# Designing a minibinder for a Bacteroidota helix-turn-helix regulator

The target is a helix-turn-helix transcriptional regulator from a Bacteroidota bacterium.

Target sequence: MDIGNKIRKIREIKNITRETMAEALQMSLSGYGKIESNISKPSLNKLEEISKTLDMPLSELLTFDEQQIIINTFHKENNGNGGAGIIINETDQFDKERALYEQLIASLREQIEVLKGNKME

Starting binder: SDAEWARIVQVGLDGMRDHLIELLAEEGWTLKSFDYNPDTGIATMIIVDENGDEDLVNVLFNLDPDKASEAEVSRMMRKAATDIVEILRAQQ

Folding the sequences together gives this model.
């Protein structure tokens, strides 16, 4: 499943509008829409911003796939922005995939920090 | 087929809803509404606790018709009812 589809489905389960996502990410609505449509591929920094806005660890967002169930709860007093928990029906295979993605994310973060240092801006 | 998949999903949702009602009753809670949007794959429900406070619960069933058997769909959806109650208990 493409990353834009994963982002859209998580946003929808958390009852977050595309407008809210765009505003939080300091993007136009159209620019954000291209990410969800898989027309634009977000950088790792943007993916980390997206995962923070969705209140979901980036590794969980990346490993989200078919044959999984996600549950999000909203307490009345919490009014929709404090989604309680995400439960994924996991096998040992999903645990291994999550660990591999965590290693990849760490490697990409290191590469980005090197590039930021070299680019100086 | 699309019609067969819709039937499999509906059977699973019916089983989940019935199981959820039973589990909620053990807590003194009730199911106020249960709706499913086939375009998003999201079931939305409102659960009322013993004090009358409401929780909105969204469940995404990210299922692939080509990979999931009817038994697997029903089992996963029934397990979701258990998971919902466990999450709500933890929030008490």
């Amino acid at each position: 499943m493409d990353i834009g589809n994963k982002i859209r489905k998580i946003r929808e389960i958390k009852n977050i509008t595309r407008e809210t996502m765009a505003e939080a990410l300091q993007m136009s609505l159209s620019g954000y829409g291209k990410i969800e449509s898989n027309i634009s591929k977000p950088s790792l920094n943007k993916l980390e911003e997206i995962s923070k806005t969705l209140d979901m660890p980036l590794s969980e967002l990346l490993t989200f796939d078919e044959q999984q169930i996600i549950i999000n709860t909203f307490h009345k007093e919490n009014n929709g922005n404090g989604g309680a928990g995400i439960i994924i029906n996991e096998t040992d295979q999903f645990d291994k995939e999550r660990a591999l993605y965590e290693q990849l994310i760490a490697s990409l973060r290191e590469q980005i920090e090197v590039l930021k240092g070299n680019k100086m801006e | 087929s699309d019609a067969e998949w819709a039937r499999i999903v509906q059977v699973g949702l019916d089983g989940m809803r019935d199981h959820l009602i039973e589990l909620l009753a053990e807590e003194g809670w009730t199911l106020k509404s249960f709706d499913y949007n086939p375009d998003t794959g999201i079931a939305t429900m409102i659960i009322v606790d013993e004090n009358g406070d409401e929780d909105l619960v969204n469940v995404l069933f990210n299922l692939d018709p080509d990979k999931a058997s009817e038994a697997e769909v029903s089992r996963m959806m029934r397990k979701a009812a258990t998971d919902i109650v466990e999450i709500l208990r933890a929030q008490q």

Every structure and change in binding here comes from computation, not from measurement.

## Variant 1

Do the binder mutations E27R and K79R compromise predicted binding?

Result: They don't; they strengthen it. Position 27, in the first helix, makes no lasting target contact with either side chain. In the second helix, R79 reaches target N89, where lysine had no stable partner. Arginine's longer reach may help, but neither mutation is tested alone. Both enter the parent sequence, the best design so far.

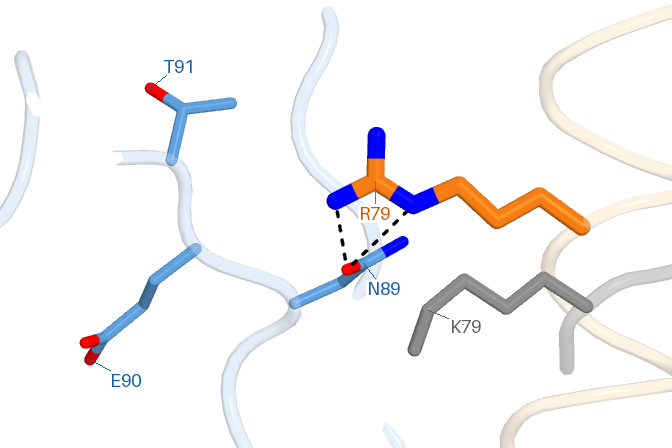
K79R near target N89, E90 and T91, with the old side chain gray, the new one orange and target residues blue. Throughout, dashed lines are the polar contacts of just the one model drawn; the discussion ignores those that don't recur across predictions.

## Variant 2

After the N62L mutation, does predicted binding go down?

Result: No, it goes up. N62, on the binder's third strand, hydrogen-bonds to target K9 and the D65 backbone and touches F64. Leucine instead rests against target M1, K6 and Q68, keeping the backbone pairing with Q68. Nonpolar contact with methionine and lysine's hydrocarbon stem plausibly outweighs the lost hydrogen bonds. Binder A68 also meets target Q67, and binder M76 reaches target I88. N62L is kept.

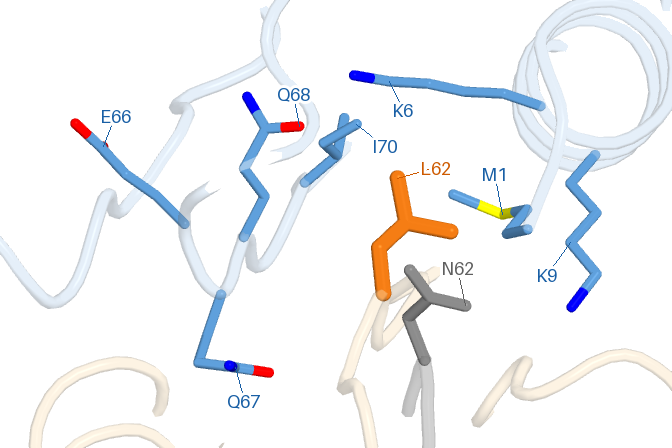
N62L among target M1, K6, K9 and Q68.

## Variant 3

Do D53E and L62F together weaken or strengthen predicted binding?

Result: They weaken it greatly, and no reliable complex emerges. On the third strand, D53E keeps a negative charge near target E77, while L62F puts a rigid ring where leucine fits against target M1, K6 and Q68. Repulsion or crowding could be responsible. The parent sequence stays.

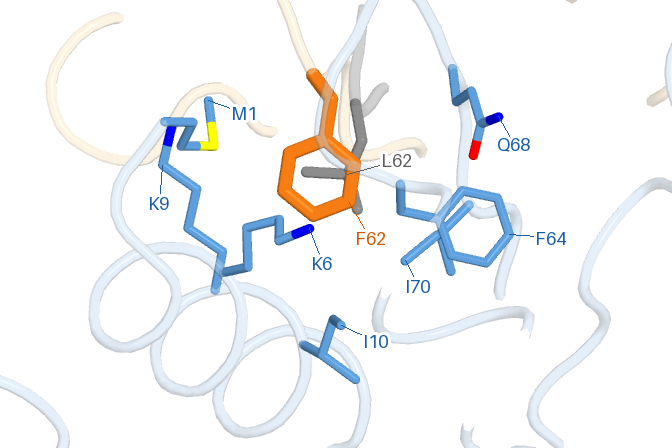
L62F with target M1, K6, F64 and Q68.

## Variant 4

How does predicted affinity change with I84T?

Result: It falls sharply. I84, in the binder's second helix, lies against I71 on a target strand. The smaller, polar threonine only grazes it, probably leaving that hydrophobic surface poorly covered. Binder L62 also loses target M1 and K6. The mutation is dropped.

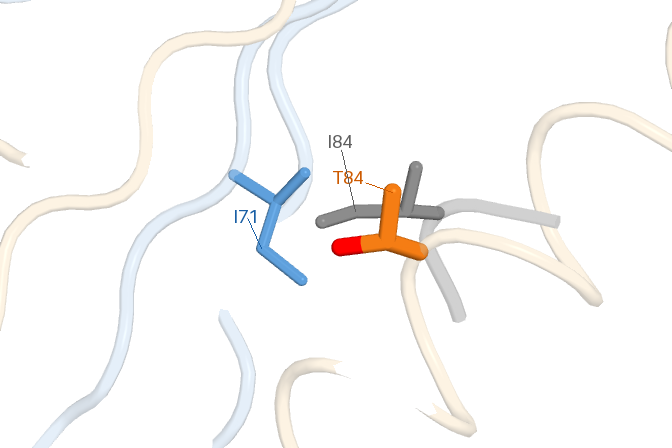
I84T opposite target I71.

## Variant 5

Is the version with L56I and L62N predicted to bind better than the parent sequence?

Result: No, it is a poorer binder in the model. On the third strand, I56 preserves leucine's backbone pairing and side-chain contact with target F74, and adds K76. N62 regains its hydrogen bonds but gives up target M1 and K6. Since this reverses variant 2, position 62 is the likelier cause. Neither mutation is kept.

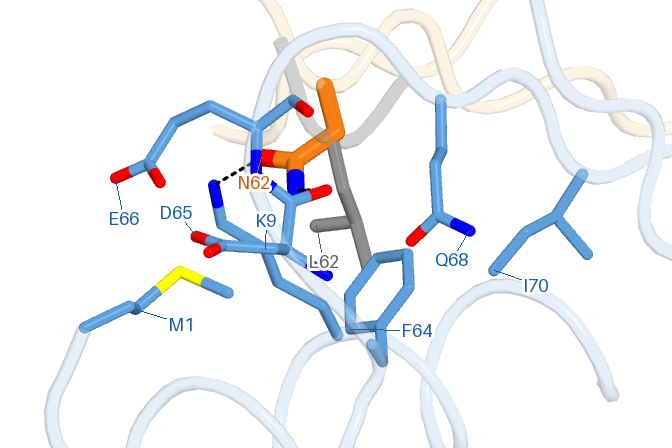
L62N with target M1, K9, F64 and D65.

## Variant 6

Does K67Y compromise predicted binding?

Result: Yes, severely; the binder finds no dependable placement. K67, in a binder loop, forms a salt bridge with target D65. Tyrosine removes the positive charge and adds a bulky ring, and either change might disturb this loop. Lysine stays.

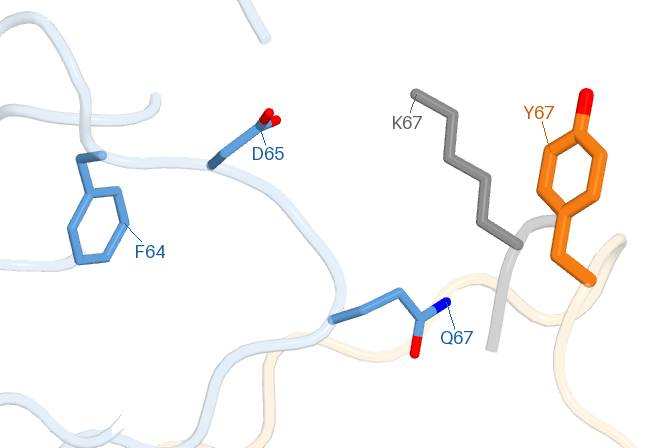
K67Y near target F64, D65 and Q67.

## Variant 7

After V57T and L60Y, does predicted binding go down?

Result: Yes, steeply, with no trustworthy arrangement of the two chains. Both mutations lie on the third strand. V57 touches target T73, while L60 nestles among target K9, I10, I13 and I70. Tyrosine may be too large and polar for that mostly hydrophobic site, though V57T could contribute. Both are discarded.

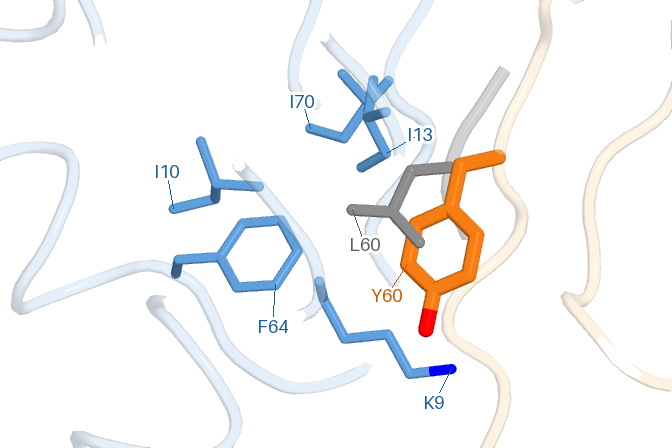
L60Y among target K9, I10, I13 and I70.

## Variant 8

Does L62I weaken or strengthen predicted binding?

Result: It weakens it greatly. Isoleucine still touches target M1, but trades side-chain contact with K6 and Q68 for the loop at F64, D65 and E66. Binder D64 also comes close to the like-charged target E66. Isoleucine branches nearer the backbone than leucine, so shape appears to matter beyond hydrophobicity. L62 stays.

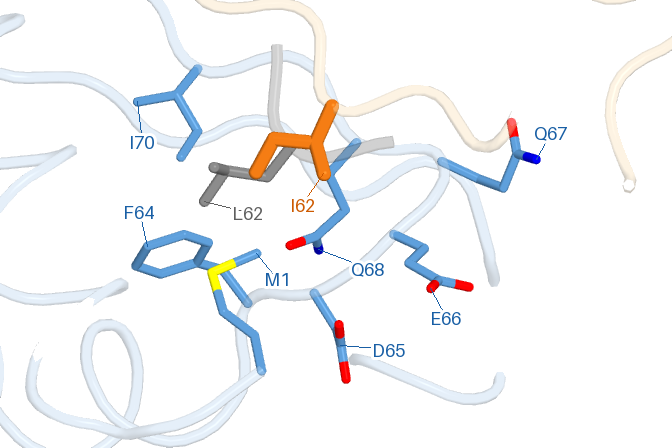
L62I with target M1, F64, D65, E66 and Q68.

## Variant 9

How does predicted affinity change with D53G and L60R?

Result: It drops sharply, and the model cannot settle on a complex. D53G removes a charge near target E77 but may loosen the binder's third strand. L60R brings a positive charge beside target K9 and into the hydrophobic patch of I10, I13 and I70. That seems the larger problem, although it is not isolated. Neither is kept.

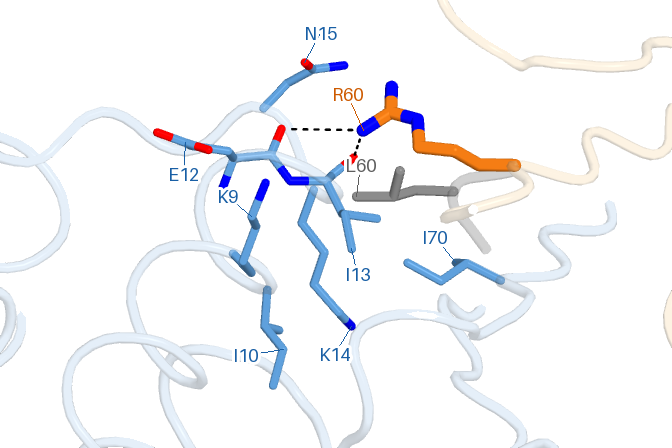
L60R among target K9, I10, I13 and I70.

## Variant 10

Is the version with K67Q and M76V predicted to bind better than the parent sequence?

Result: No, it is predicted to bind less well. Glutamine in the binder loop loses the salt bridge to target D65. In the second helix, M76 spans target Q67, Q68, I69, I88 and E90, whereas the shorter valine reaches only Q67 and I69. Either loss could explain the decline, and both mutations are dropped.

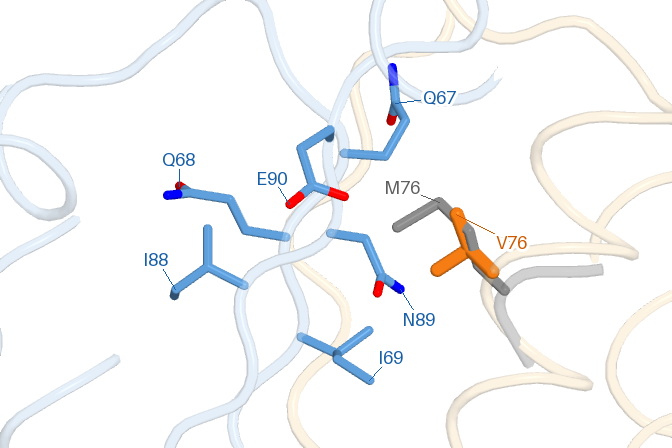
M76V facing target Q67, Q68, I69, I88 and E90.

## Variant 11

Do L60F and E72M compromise predicted binding?

Result: Yes, badly, leaving no credible docked structure. E72M removes a like-charge pairing between the second helix and target E90. L60F keeps the strand position nonpolar but enlarges it against target I10, I13 and I70. Every larger residue tried at 60 accompanies a collapse, suggesting a tight site, though each comes with another mutation. The parent sequence stays.

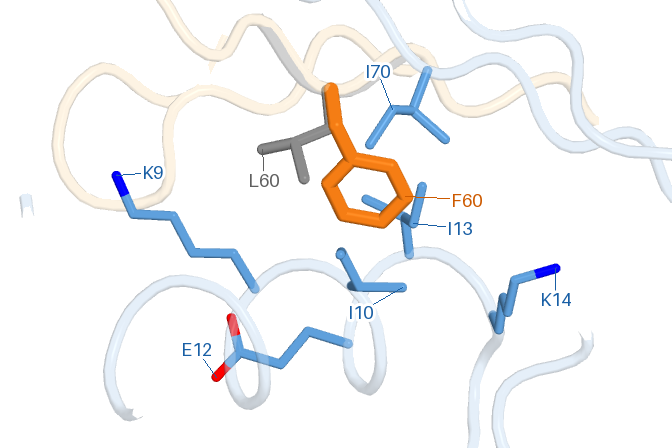
L60F, with the variant laid onto the earlier design's pose, near target K9, I10, I13 and I70.

## Variant 12

After Q91N, does predicted binding go down?

Result: No, it stays about level. Q91, at the end of the second helix, hydrogen-bonds to target T73 and the G82 backbone. The shorter asparagine only brushes target T73 and A84, so those bonds appear to add little. Q91N is not carried forward.

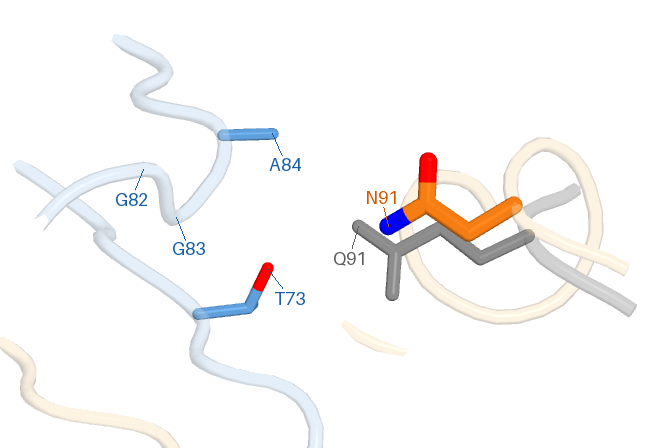
Q91N near target T73, G82 and A84.

## Variant 13

Does L63F weaken or strengthen predicted binding?

Result: It strengthens it. In the loop after the third strand, L63 hardly reaches target Q67 and Q68. Phenylalanine lies against target Q67 and I69, probably filling space that leucine leaves open. Binder R79 also gains contact with target I88, and binder T40 gains a backbone hydrogen bond to target K9. L63F joins the parent sequence.

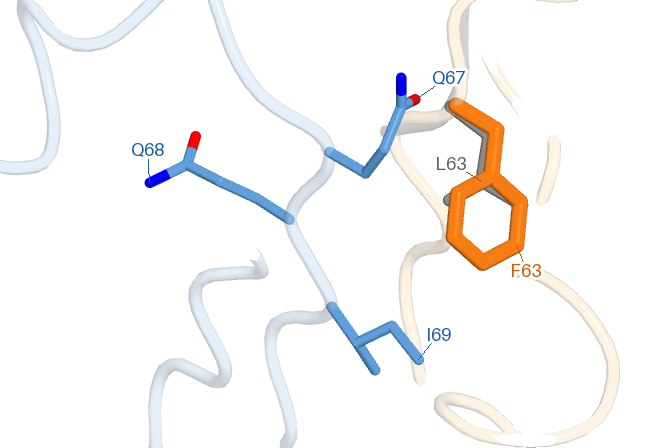
L63F beside target Q67, Q68 and I69.

## Variant 14

How does predicted affinity change with S69T and I84T?

Result: It holds roughly steady. Binder loop position 69 has no persistent target contact as serine or threonine, and T84 again only skims target I71. The contacts don't explain why the penalty seen in variant 4 is absent. Neither mutation is adopted.

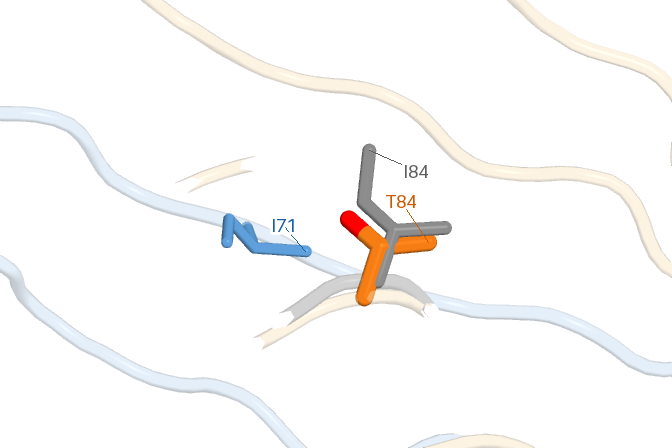
I84T next to target I71.

## Variant 15

Is the version with I84T alone predicted to bind better than the current parent sequence?

Result: No, it is the poorer binder in the model. Threonine again gives up close contact with target I71, and binder T40 loses its bond to target K9. The decline is milder than in variant 4, so the cost seems to depend on the surrounding sequence. Isoleucine stays.

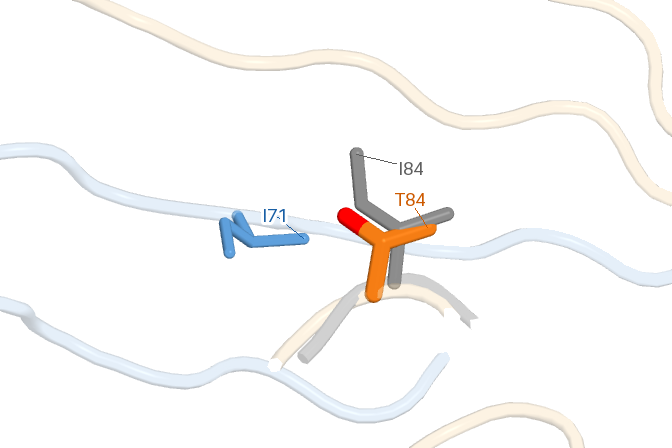
I84T facing target I71.

## Variant 16

Do T40S and E72A compromise predicted binding?

Result: They don't; they improve it. S40, in a binder loop, keeps threonine's backbone hydrogen bond to target K9. In the second helix, alanine removes the negative charge beside target E90 and makes only faint contact. Relief of repulsion is a reasonable explanation, but the mutations are not separated. Both enter the parent sequence.

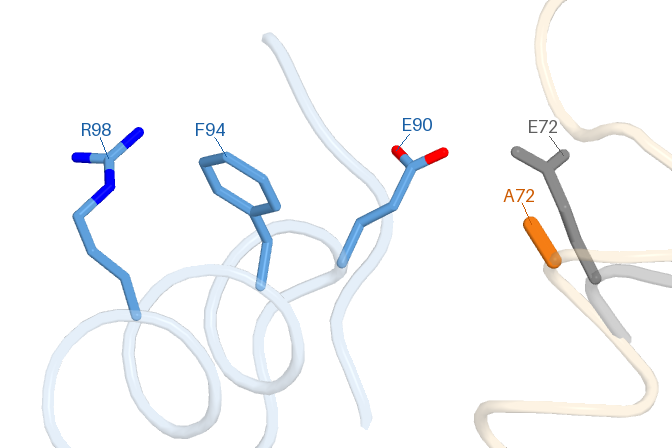
E72A near target E90, F94 and R98.

## Variant 17

After E54Y, does predicted binding go down?

Result: No, it remains about the same. Position 54, on the third strand, pairs with target K76 through the backbone, which tyrosine does just as glutamate does. The side chain appears to matter little. E54Y is not kept.

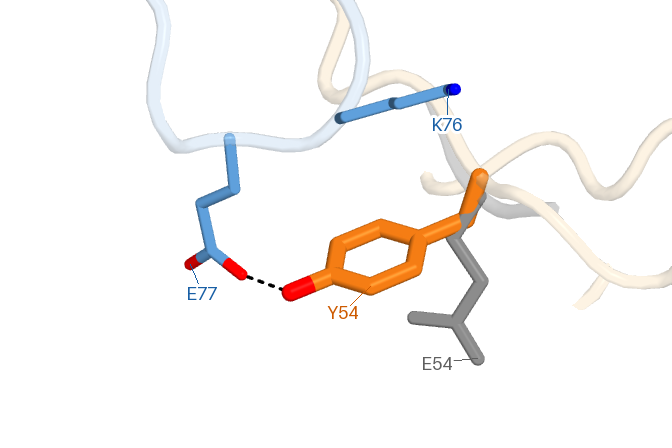
E54Y near target K76 and E77.

## Variant 18

Do E54Y and A72Y together weaken or strengthen predicted binding?

Result: They weaken it greatly, and no convincing complex forms. E54Y alone preserves the pairing with target K76 and is tolerated, which points to A72Y or the combination. A large ring may not fit where alanine just reaches target E90. Both are discarded.

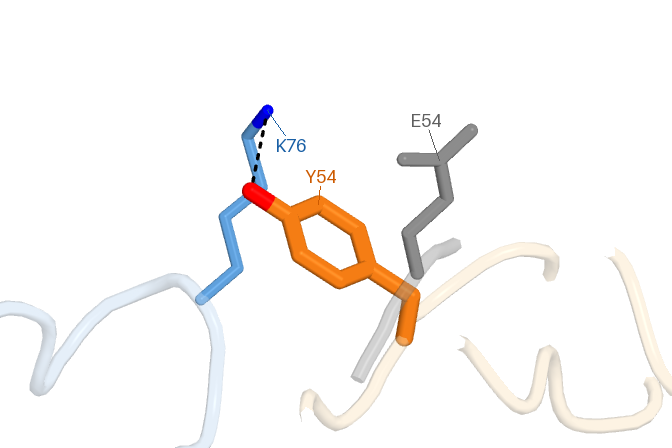
E54Y beside target K76.

## Variant 19

How does predicted affinity change with K67R?

Result: It holds about steady. In this parent sequence, binder K67 no longer forms its salt bridge and only grazes target Q67. Arginine keeps the positive charge, touches target D65 and hydrogen-bonds to its backbone, with no clear benefit. Lysine stays.

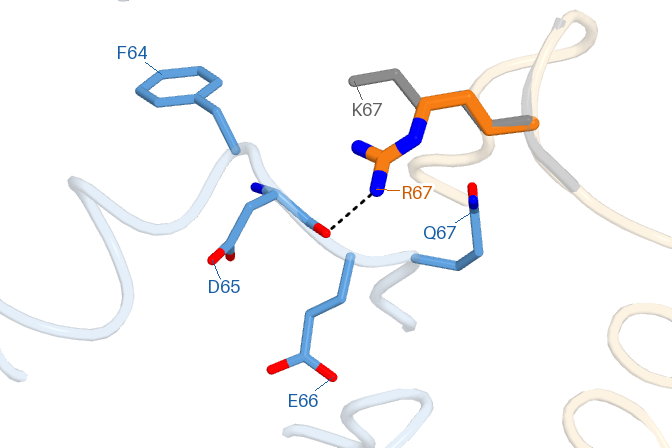
K67R near target F64, D65, E66 and Q67.

## The final design

The best design is variant 16, carrying E27R, T40S, N62L, L63F, E72A and K79R. It is predicted to bind far better than the starting binder, with a confidently modelled interface.

Final binder: SDAEWARIVQVGLDGMRDHLIELLAERGWTLKSFDYNPDSGIATMIIVDENGDEDLVNVLFLFDPDKASEAAVSRMMRRAATDIVEILRAQQ

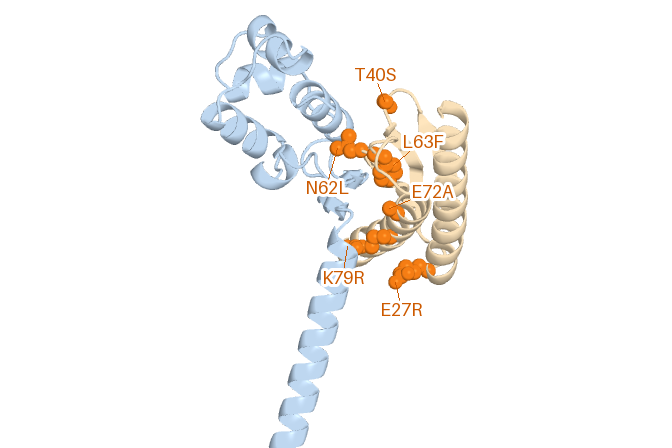
The final complex, with the target pale blue, the binder pale orange and side chains that differ from the start as orange spheres.

## What this target wants from a binder

The predictions favor a binder strand that pairs with the target backbone from Q68 to K76, here through positions 54, 56, 58, 60 and 62. Along it, they favor leucine at 60, against target I10, I13 and I70, and leucine at 62, against target M1, K6 and Q68. In the following loop, phenylalanine at 63 improves predicted binding, apparently by covering target Q67 and I69.

On the second helix, the predictions favor isoleucine at 84 over target I71. With less certainty, because the mutations come in pairs, they favor a long methionine at 76, arginine at 79 and a small, uncharged residue at 72 near target E90. Binder position 67 accepts lysine or arginine, while 54 and 91 tolerate the substitutions tried.

The predictions argue against isoleucine or asparagine at 62, tyrosine at 67 and, in most settings, threonine at 84. Bulky residues at 60, 62 and 72 also look risky, though each is seen only alongside another mutation.